# A nanobody against the PRC barrel of mycobacterial RimM

A proline is an unusual resident of a β-strand, since its ring takes the place of the backbone hydrogen that strands use to pair. One lay in a strand of the target studied here, the PRC barrel domain of ribosome maturation factor RimM from Mycobacterium sp.

The target sequence: PDEYYDHQLEGLLVRTVDGVDVGTVAEVLHTAAGELLSVKTPEGAEILVPFVTAIVPRVSLADGLVEIDPPEGL

The starting binder, a nanobody of 118 residues: QWQLVESGGGLVQAGGSLRLSCTASGFSIRNYIVGWYRQTAGNEREWVAFIFYDGGTVYADSVKGRFTISRDNAKNTVYLQMNSLKPEDTAVYYCATWSHKDRDGASWGQGTPVTVSS

The two are predicted to dock like this:
Amino acid sequence: PDEYYDHQLEGLLVRTVDGVDVGTVAEVLHTAAGELLSVKTPEGAEILVPFVTAIVPRVSLADGLVEIDPPEGL
Amino acid sequence: QWQLVESGGGLVQAGGSLRLSCTASGFSIRNYIVGWYRQTAGNEREWVAFIFYDGGTVYADSVKGRFTISRDNAKNTVYLQMNSLKPEDTAVYYCATWSHKDRDGASWGQGTPVTVSS
């Protein structure tokens, strides 16, 4: 994943590849190690998702959607 | 101050093995996602492997089955065990943390160079 502005990603629905809704992108964090998506669940919890192809295989701005394929323990 | 220090690099023949270490000081590594990255001259750094705070792992396709990331919380250290090394694994290897709680996470160090000769 690359070449998205932060505001394009903020607010997108985050859903697993199996169709489970996780939350929405609240913030894109830019670190020396790369980008993380801060995903806020409906319960108010925060999940940090590394913005790399293995974990985020698809982003669709048209669908308003970020699909994730998280490893165990994410 | 937070620091991550990479070590364990060196010269190794193709087919050989090497274990890299990433030791944290100033914070507890168990609370963070830790990643290994590598960089060849003139190219962007590429991710290699991540370990999550509950032990889950993810690997780049190019290293799956050959590299293993692990963590020893008692030593505040994350390891990258590299087996079946190939000349294309030649790079400077870096570790880094990812965290929302602290501003930018850990900074990059000088890295630990790995050379795989044919």
């Amino acid at each position: 994943p690359d070449e998205y502005y932060d505001h394009q990603l903020e607010g997108l629905l985050v859903r697993t590849v199996d169709g489970v809704d996780v939350g929405t992108v609240a913030e894109v964090l830019h670190t020396a190690a790369g980008e993380l998506l801060s995903v806020k669940t409906p319960e108010g919890a925060e999940i940090l998702v590394p913005f790399v192809t293995a974990i985020v295989p698809r982003v669709s701005l048209a669908d308003g959607l970020v699909e994730i394929d998280p490893p165990e323990g994410l | 101050q937070w620091q991550l220090v990479e070590s364990g690099g060196g010269l190794v023949q193709a087919g050989g093995s090497l274990r890299l270490s990433c030791t944290a000081s100033g914070f507890s590594i168990r609370n963070y996602i830790v990643g290994w990255y590598r960089q060849t001259a003139g190219n962007e750094r590429e991710w290699v492997a991540f370990i999550f705070y509950d032990g889950g792992t993810v690997y780049a396709d190019s290293v799956k089955g050959r590299f293993t990331i692990s963590r020893d919380n008692a030593k505040n250290t994350v390891y990258l065990q590299m087996n079946s090394l190939k000349p294309e694994d030649t790079a400077v290897y870096y570790c880094a943390t990812w965290s929302h709680k602290d501003r930018d996470g850990a900074s990059w160090g000088q890295g630990t160079p790995v050379t795989v000769s044919s």

Residues were numbered sequentially along each chain, not by an antibody scheme. Every structure, and every judgment that binding rose, fell or held, was computed rather than measured. In each trial a script introduced mutations into the best design so far, called the incumbent.

## The binder's CDR2 and CDR3 loops

With G56N in CDR2 and H100Y in CDR3, the predicted association in trial 1 deteriorated. An amide replaced a flexible glycine, and a larger aromatic ring replaced the histidine. Neither the starting design nor this variant could be placed reliably on the target, so contacts offered no explanation.

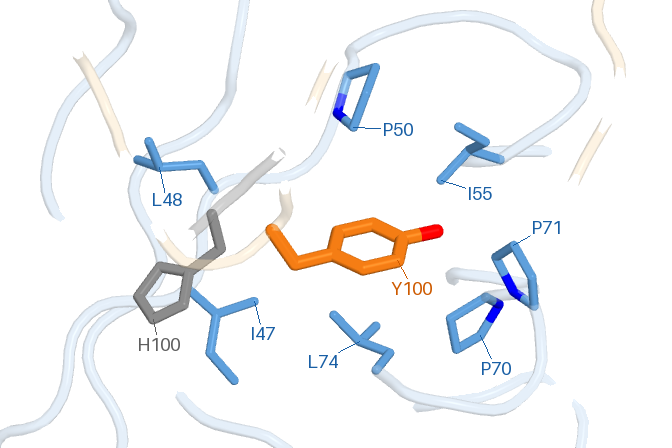
The binder's H100Y, with the old binder overlaid on the new pose, the old side chain gray, the new one orange, and target residues including L48, P50 and I55 blue. These views use one predicted model apiece and draw its polar contacts as dashes; the description keeps to bonds found in a majority of the models.

In trial 2, Y53T and H100R lowered predicted binding. CDR2 exchanged an aromatic ring for a small, branched alcohol, while CDR3 gained a long, positively charged side chain. The binder's placement remained uncertain.

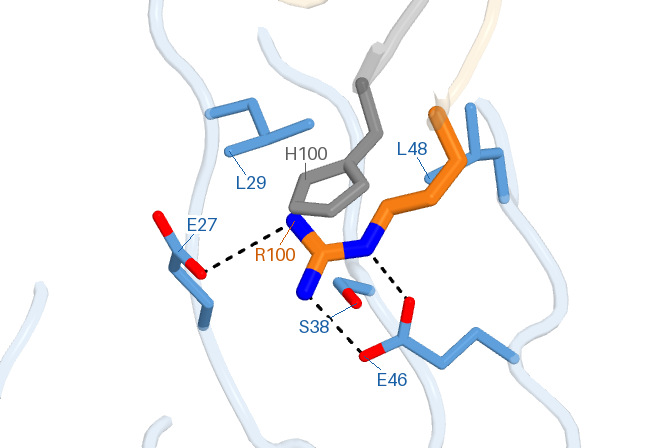
The binder's H100R, shown with the target's E27, L29, S38, E46 and L48.

The Y53F and D104N variant of trial 3, set against the incumbent, was modelled as a weaker binder. Both mutations were conservative, removing a hydroxyl from CDR2 and a negative charge from CDR3. No dependable pose showed whether either group had met the target.

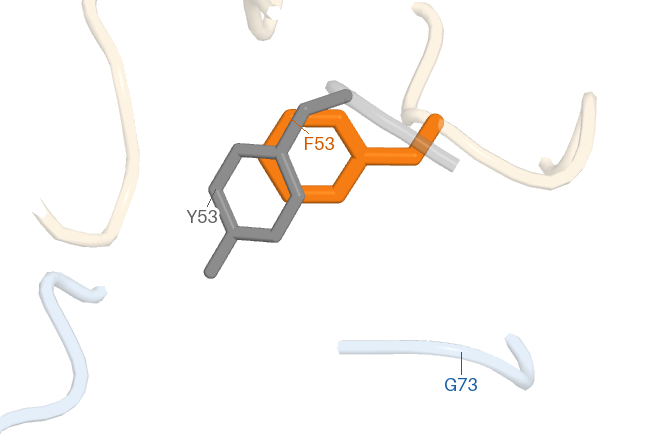
The binder's Y53F, shown with the target's G73.

With H100G and A106L in trial 4, the computed association worsened. CDR3 lost a ring at one position and gained hydrophobic bulk at another, without settling into a clear binding mode.

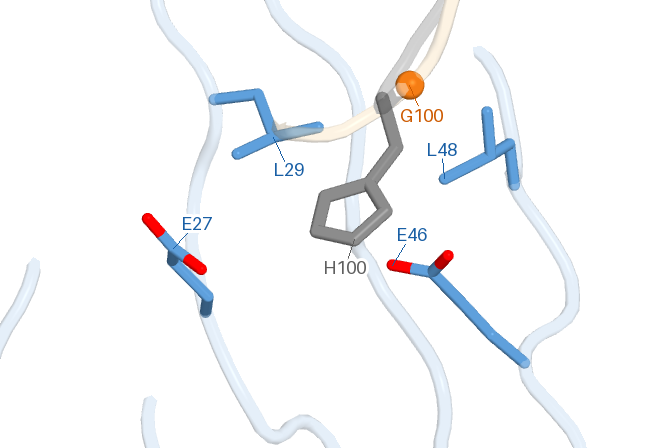
The binder's H100G, shown with the target's E27, L29, E46 and L48.

In trial 5, F52W alone reduced predicted binding. Tryptophan gave CDR2 a broader ring and a hydrogen-bond donor, but the pose was too uncertain to assign a partner to either.

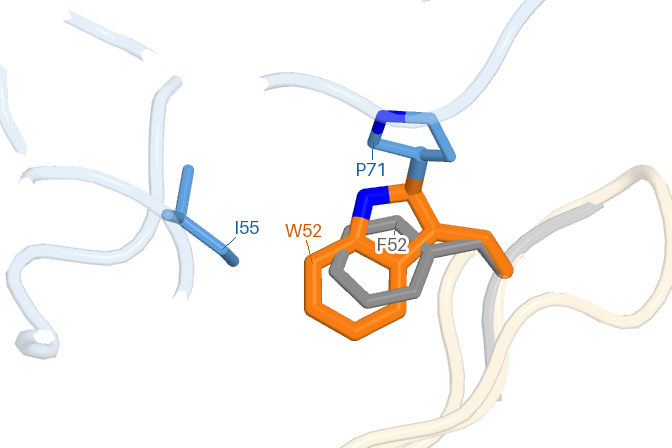
The binder's F52W with the target's I55 and P71, the old binder overlaid on the new pose.

The T57Y and H100Y variant of trial 6 was expected to bind more weakly than the incumbent. Tyrosine is common in antibody interfaces, yet adding it to both CDR2 and CDR3 produced no well-defined complex.

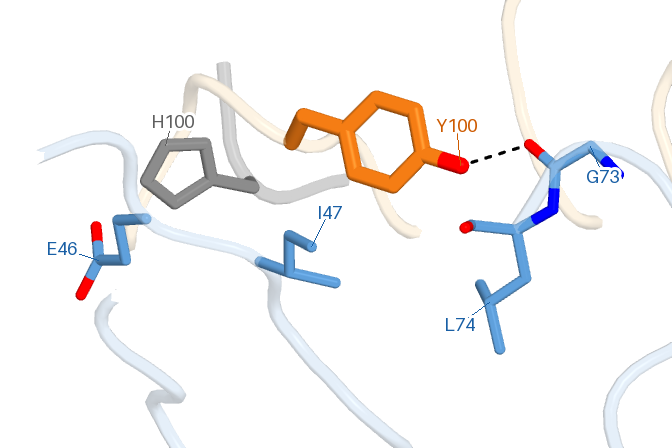
The binder's H100Y with the target's E46, I47, G73 and L74, the old binder overlaid on the new pose.

With T57K and S99W in trial 7, the modelled association declined. A positive charge in CDR2 and a bulky ring in CDR3 left the orientation unresolved, and the starting design remained the incumbent.

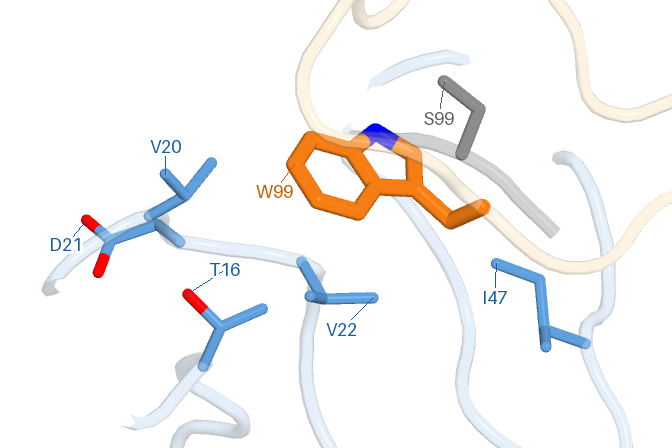
The binder's S99W with the target's T16, V20, D21, V22 and I47, the old binder overlaid on the new pose.

## The target's P50 strand and G73 loop

In trial 8, I33L in CDR1 and D54G in CDR2 raised predicted binding, and both were carried forward. The binder now took a well-defined position. Its L33 rested against the target's P50, a natural pairing of nonpolar surfaces, and its G54 formed a main-chain hydrogen bond with the backbone of the target's G73. Leucine branches farther from the backbone than isoleucine and may have fitted the proline better, while glycine may have let the loops approach closely. This trial could not divide the credit.

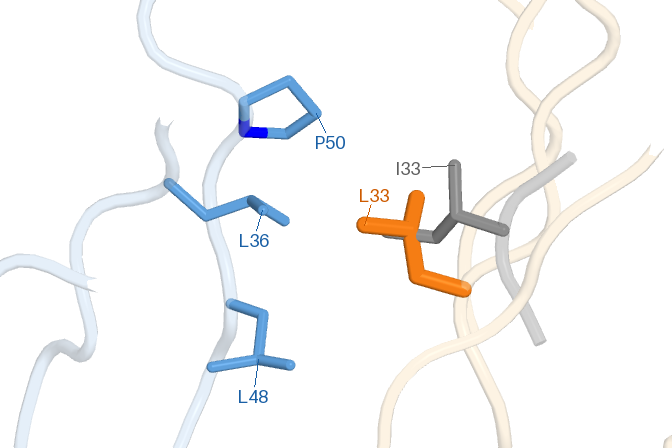
The binder's I33L, shown with the target's L36, L48 and P50.

The S28T and G54D variant of trial 9, set against the new incumbent, was a weaker binder in the model. Position 28 in CDR1 made no lasting contact in either form. The restored aspartate leaned on the target's G73 in place of the backbone hydrogen bond, and the binder's F50 lost its contact with the target's I55. Position 54 was therefore the likelier cause.

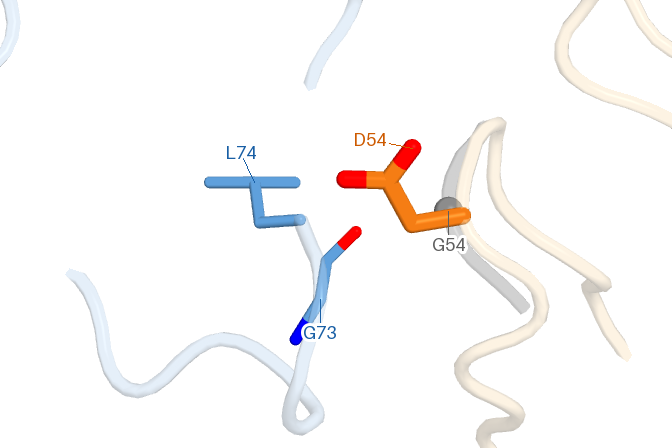
The binder's G54D, shown with the target's G73 and L74.

With F50D and R103K in trial 10, the predicted association deteriorated sharply, and the binder could no longer be placed with confidence. In the incumbent, F50 in CDR2 had covered the target's P50 and I55, while R103 in CDR3 had lain against the target's L29 and formed a salt bridge with its E46. Lysine preserved the positive charge, whereas aspartate put a carboxylate where a ring had met nonpolar surface. F50D seemed the more disruptive mutation, although it was not tested alone.

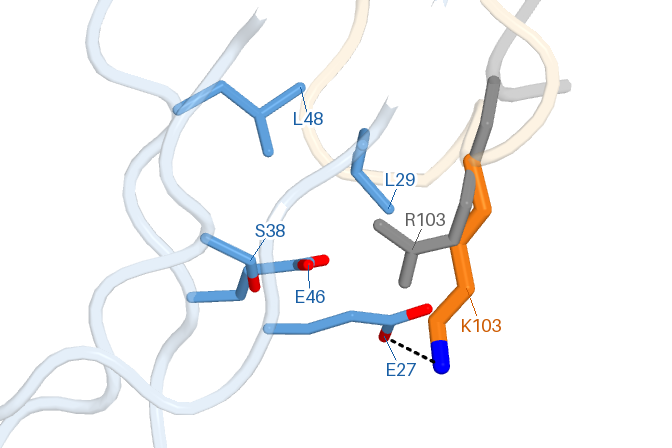
The binder's R103K, shown with the target's E27, L29, S38, E46 and L48.

In trial 11, G54N and A96G lowered computed binding. The binder's N54 still hydrogen-bonded to the backbone of the target's G73, but the link between main chains was gone. In CDR3, position 96 gave up a glancing contact with the target's A33. Elsewhere, the binder's G56 lost its backbone bond to the target's E72, and the binder's R103 left the target's L29, suggesting a shift that spread beyond the mutated residues.

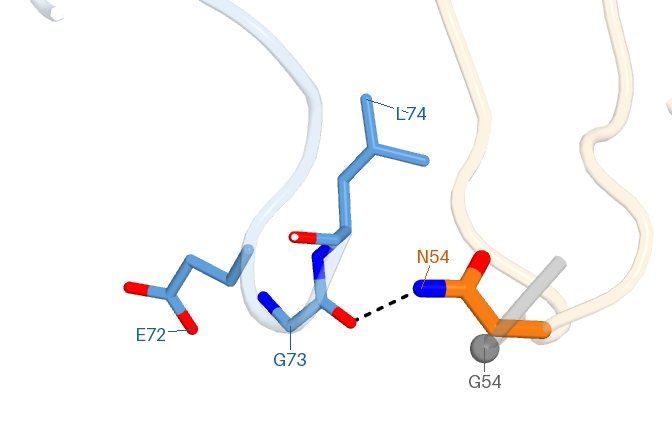
The binder's G54N, shown with the target's E72, G73 and L74.

The F52L and G54V variant of trial 12 was predicted to be a weaker binder than the incumbent, and its pose was unreliable. The binder's F52 had nestled among the target's P50, I55, P71 and L74. Leucine may have been too small for that hydrophobic patch, or valine too restrictive for the backbone approach to the target's G73.

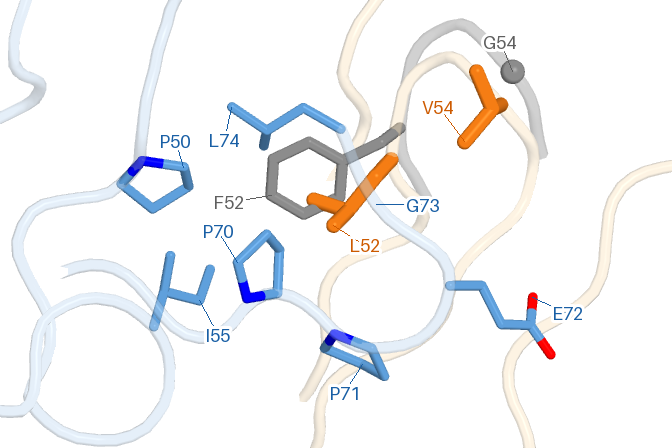
The binder's F52L and G54V, shown with target residues including P50, I55, P71, G73 and L74.

## The surface from the target's L48 to P71

With F52W and W98H in trial 13, the modelled association improved, and this variant became the incumbent. The binder's W52 kept the phenylalanine's contacts with the target's P50, I55, P71 and L74 and added a hydrogen bond to the backbone of its L48, plausibly through the indole NH. In CDR3, W98 had touched the target's T31, A33 and L36 and hydrogen-bonded to T31. The smaller H98 retained only the L36 contact.

Other contacts rearranged too. The binder's G56 switched its backbone bond from the target's E72 to G73. The framework residue Y37 lost a hydrogen bond to the backbone of the target's A33, and the binder's V58 parted from the target's P71. Since F52W alone had fared worse in trial 5, any benefit from it probably depended on W98H or on the pose established in trial 8.

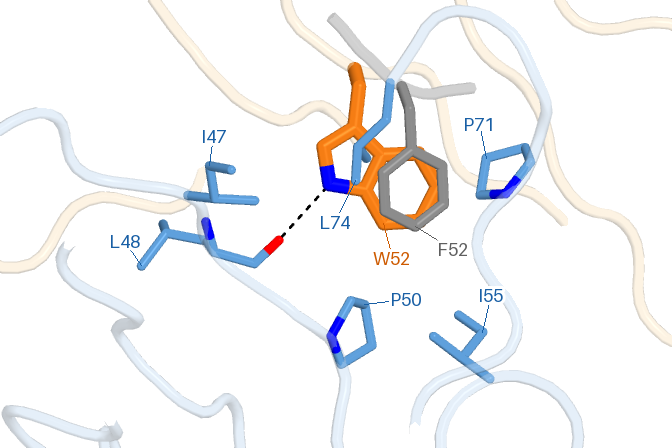
The binder's F52W, shown with the target's I47, L48, P50, I55, P71 and L74.

In trial 14, T57F kept predicted binding about steady and was not retained. Threonine and phenylalanine alike only grazed the target's P71, so the added ring in CDR2 apparently found little surface to bury.

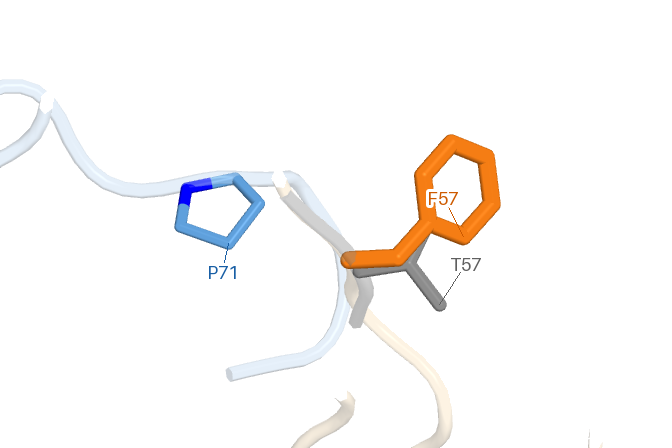
The binder's T57F, shown with the target's P71.

The Y53P variant of trial 15, set against the incumbent, was predicted to be a far stronger binder and took its place. The binder's Y53 had hydrogen-bonded to the backbone of the target's L48, whereas P53 made no persistent contact, so the contacts did not explain the gain. Proline restricts backbone rotation and may have held CDR2 in a shape that suited the neighboring W52 and glycines. Threonine and phenylalanine, tried here earlier alongside other mutations, would not have imposed the same constraint.

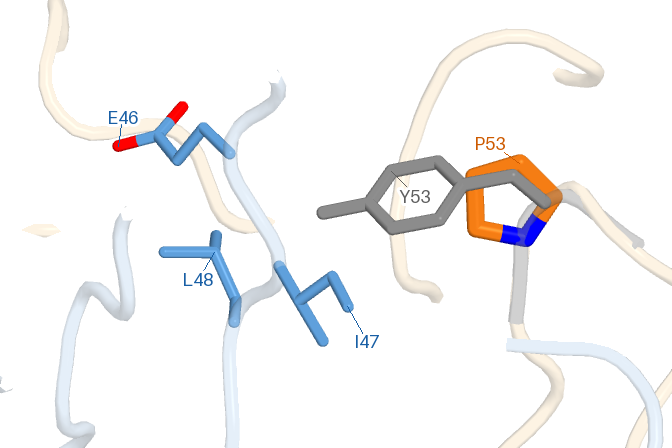
The binder's Y53P, shown with the target's E46, I47 and L48.

## The flanks at the target's G73 and E46

With G54R in trial 16, the computed association weakened. In this incumbent, G54 only brushed the target's G73 and L74, and the adjacent G55 made a backbone hydrogen bond to G73. Arginine pressed against the target's G73, but the bond from the binder's G55 disappeared. Glycine at position 54 thus seemed to matter more for the loop shape it allowed than for its own contacts.

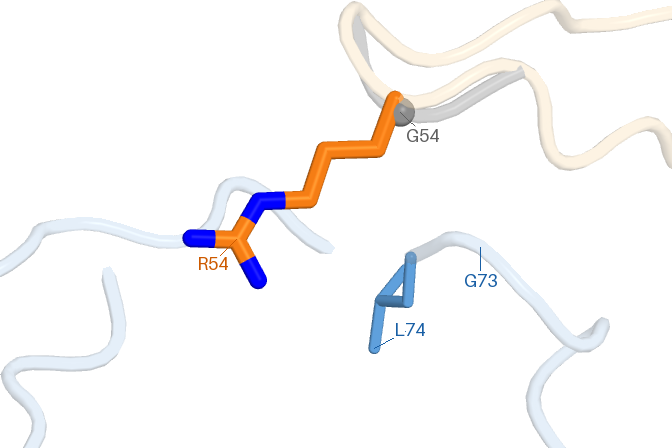
The binder's G54R, shown with the target's G73 and L74.

In trial 17, H98Y and H100I greatly lowered predicted binding. The binder's Y98 reached the target's T31 and A33 as well as L36. The binder's H100 had lain against the target's L29 and E46 and hydrogen-bonded to the glutamate, whereas I100 touched the target's E46 and L48 without that bond. A nonpolar side chain crowding a carboxylate was a plausible cost, although harm from the bulkier tyrosine could not be excluded.

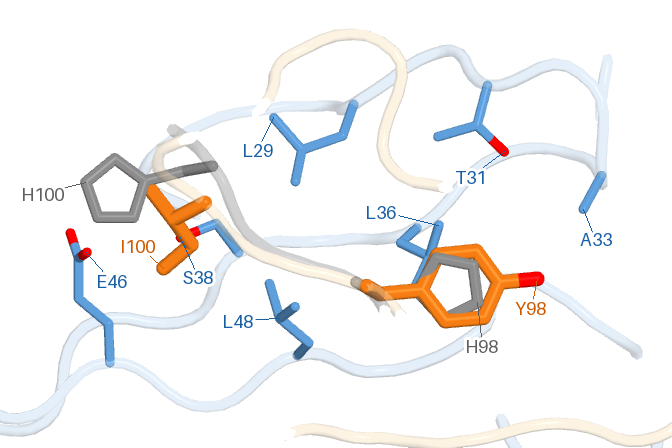
The binder's H100I and H98Y, shown with target residues including L29, T31, A33, L36, E46 and L48.

The F50Y and G54P variant of trial 18 was modelled as a far weaker binder than the incumbent. The binder's Y50 kept its contact with the target's P50 and also reached I55, while the binder's P54 sat more closely against the target's G73 and L74. Despite this extra packing, the backbone bond between the binder's G55 and the target's G73 was lost again. The parallel with trial 16 implicated the proline, without clearing the new hydroxyl at position 50.

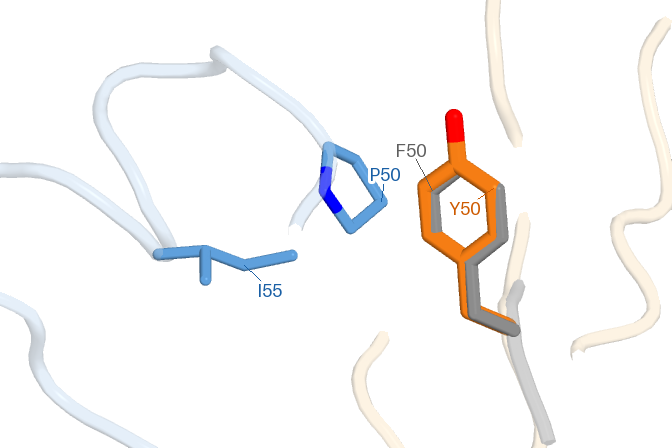
The binder's F50Y, shown with the target's P50 and I55.

## The interface as a whole

The best design was that of trial 15, carrying I33L, F52W, Y53P, D54G and W98H. It was predicted to bind far better than the starting design, with a confidently modelled interface.

Its sequence: QWQLVESGGGLVQAGGSLRLSCTASGFSIRNYLVGWYRQTAGNEREWVAFIWPGGGTVYADSVKGRFTISRDNAKNTVYLQMNSLKPEDTAVYYCATHSHKDRDGASWGQGTPVTVSS

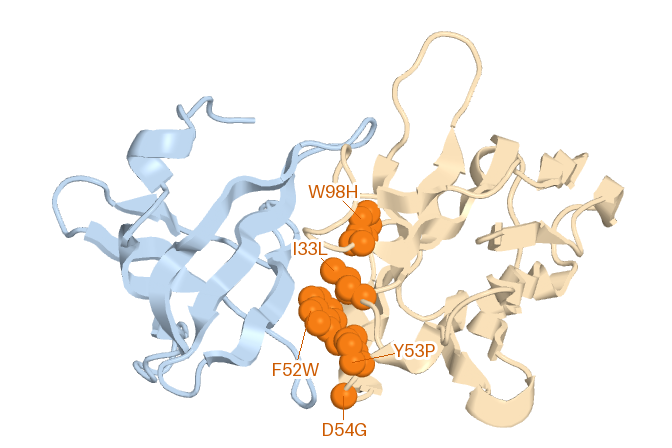
The whole final complex, with the target pale blue, the binder pale orange, and side chains that differ from the start as orange spheres.

The predictions favored a hydrophobic cover over the target's P50 and its neighbors, supplied by the binder's L33, F50, W52 and V58. In this setting, tryptophan at position 52 both spanned the nonpolar patch and bonded to the backbone of the target's L48. Framework aromatics widened the interface, with the binder's W47 against the target's V52 and A54, and the binder's Y37 and W108 against the target's A33.

On one flank, the favored CDR2 had proline at position 53, the clearest gain from a single mutation, followed by glycines that let G55 and G56 bond to the backbone of the target's G73. On the other, the favored CDR3 placed H98 against the target's L36, A106 against its T31, and the polar ring of H100 within hydrogen-bonding reach of its E46.

The predictions disfavored every replacement of the binder's G54 that was tried, although only arginine was tested alone. On the evidence of paired mutations, they also argued against a negative charge at binder position 50, and against enlarging H98 while making position 100 nonpolar. Added packing was not favored where it came with the loss of a hydrogen bond to the target's G73 or E46.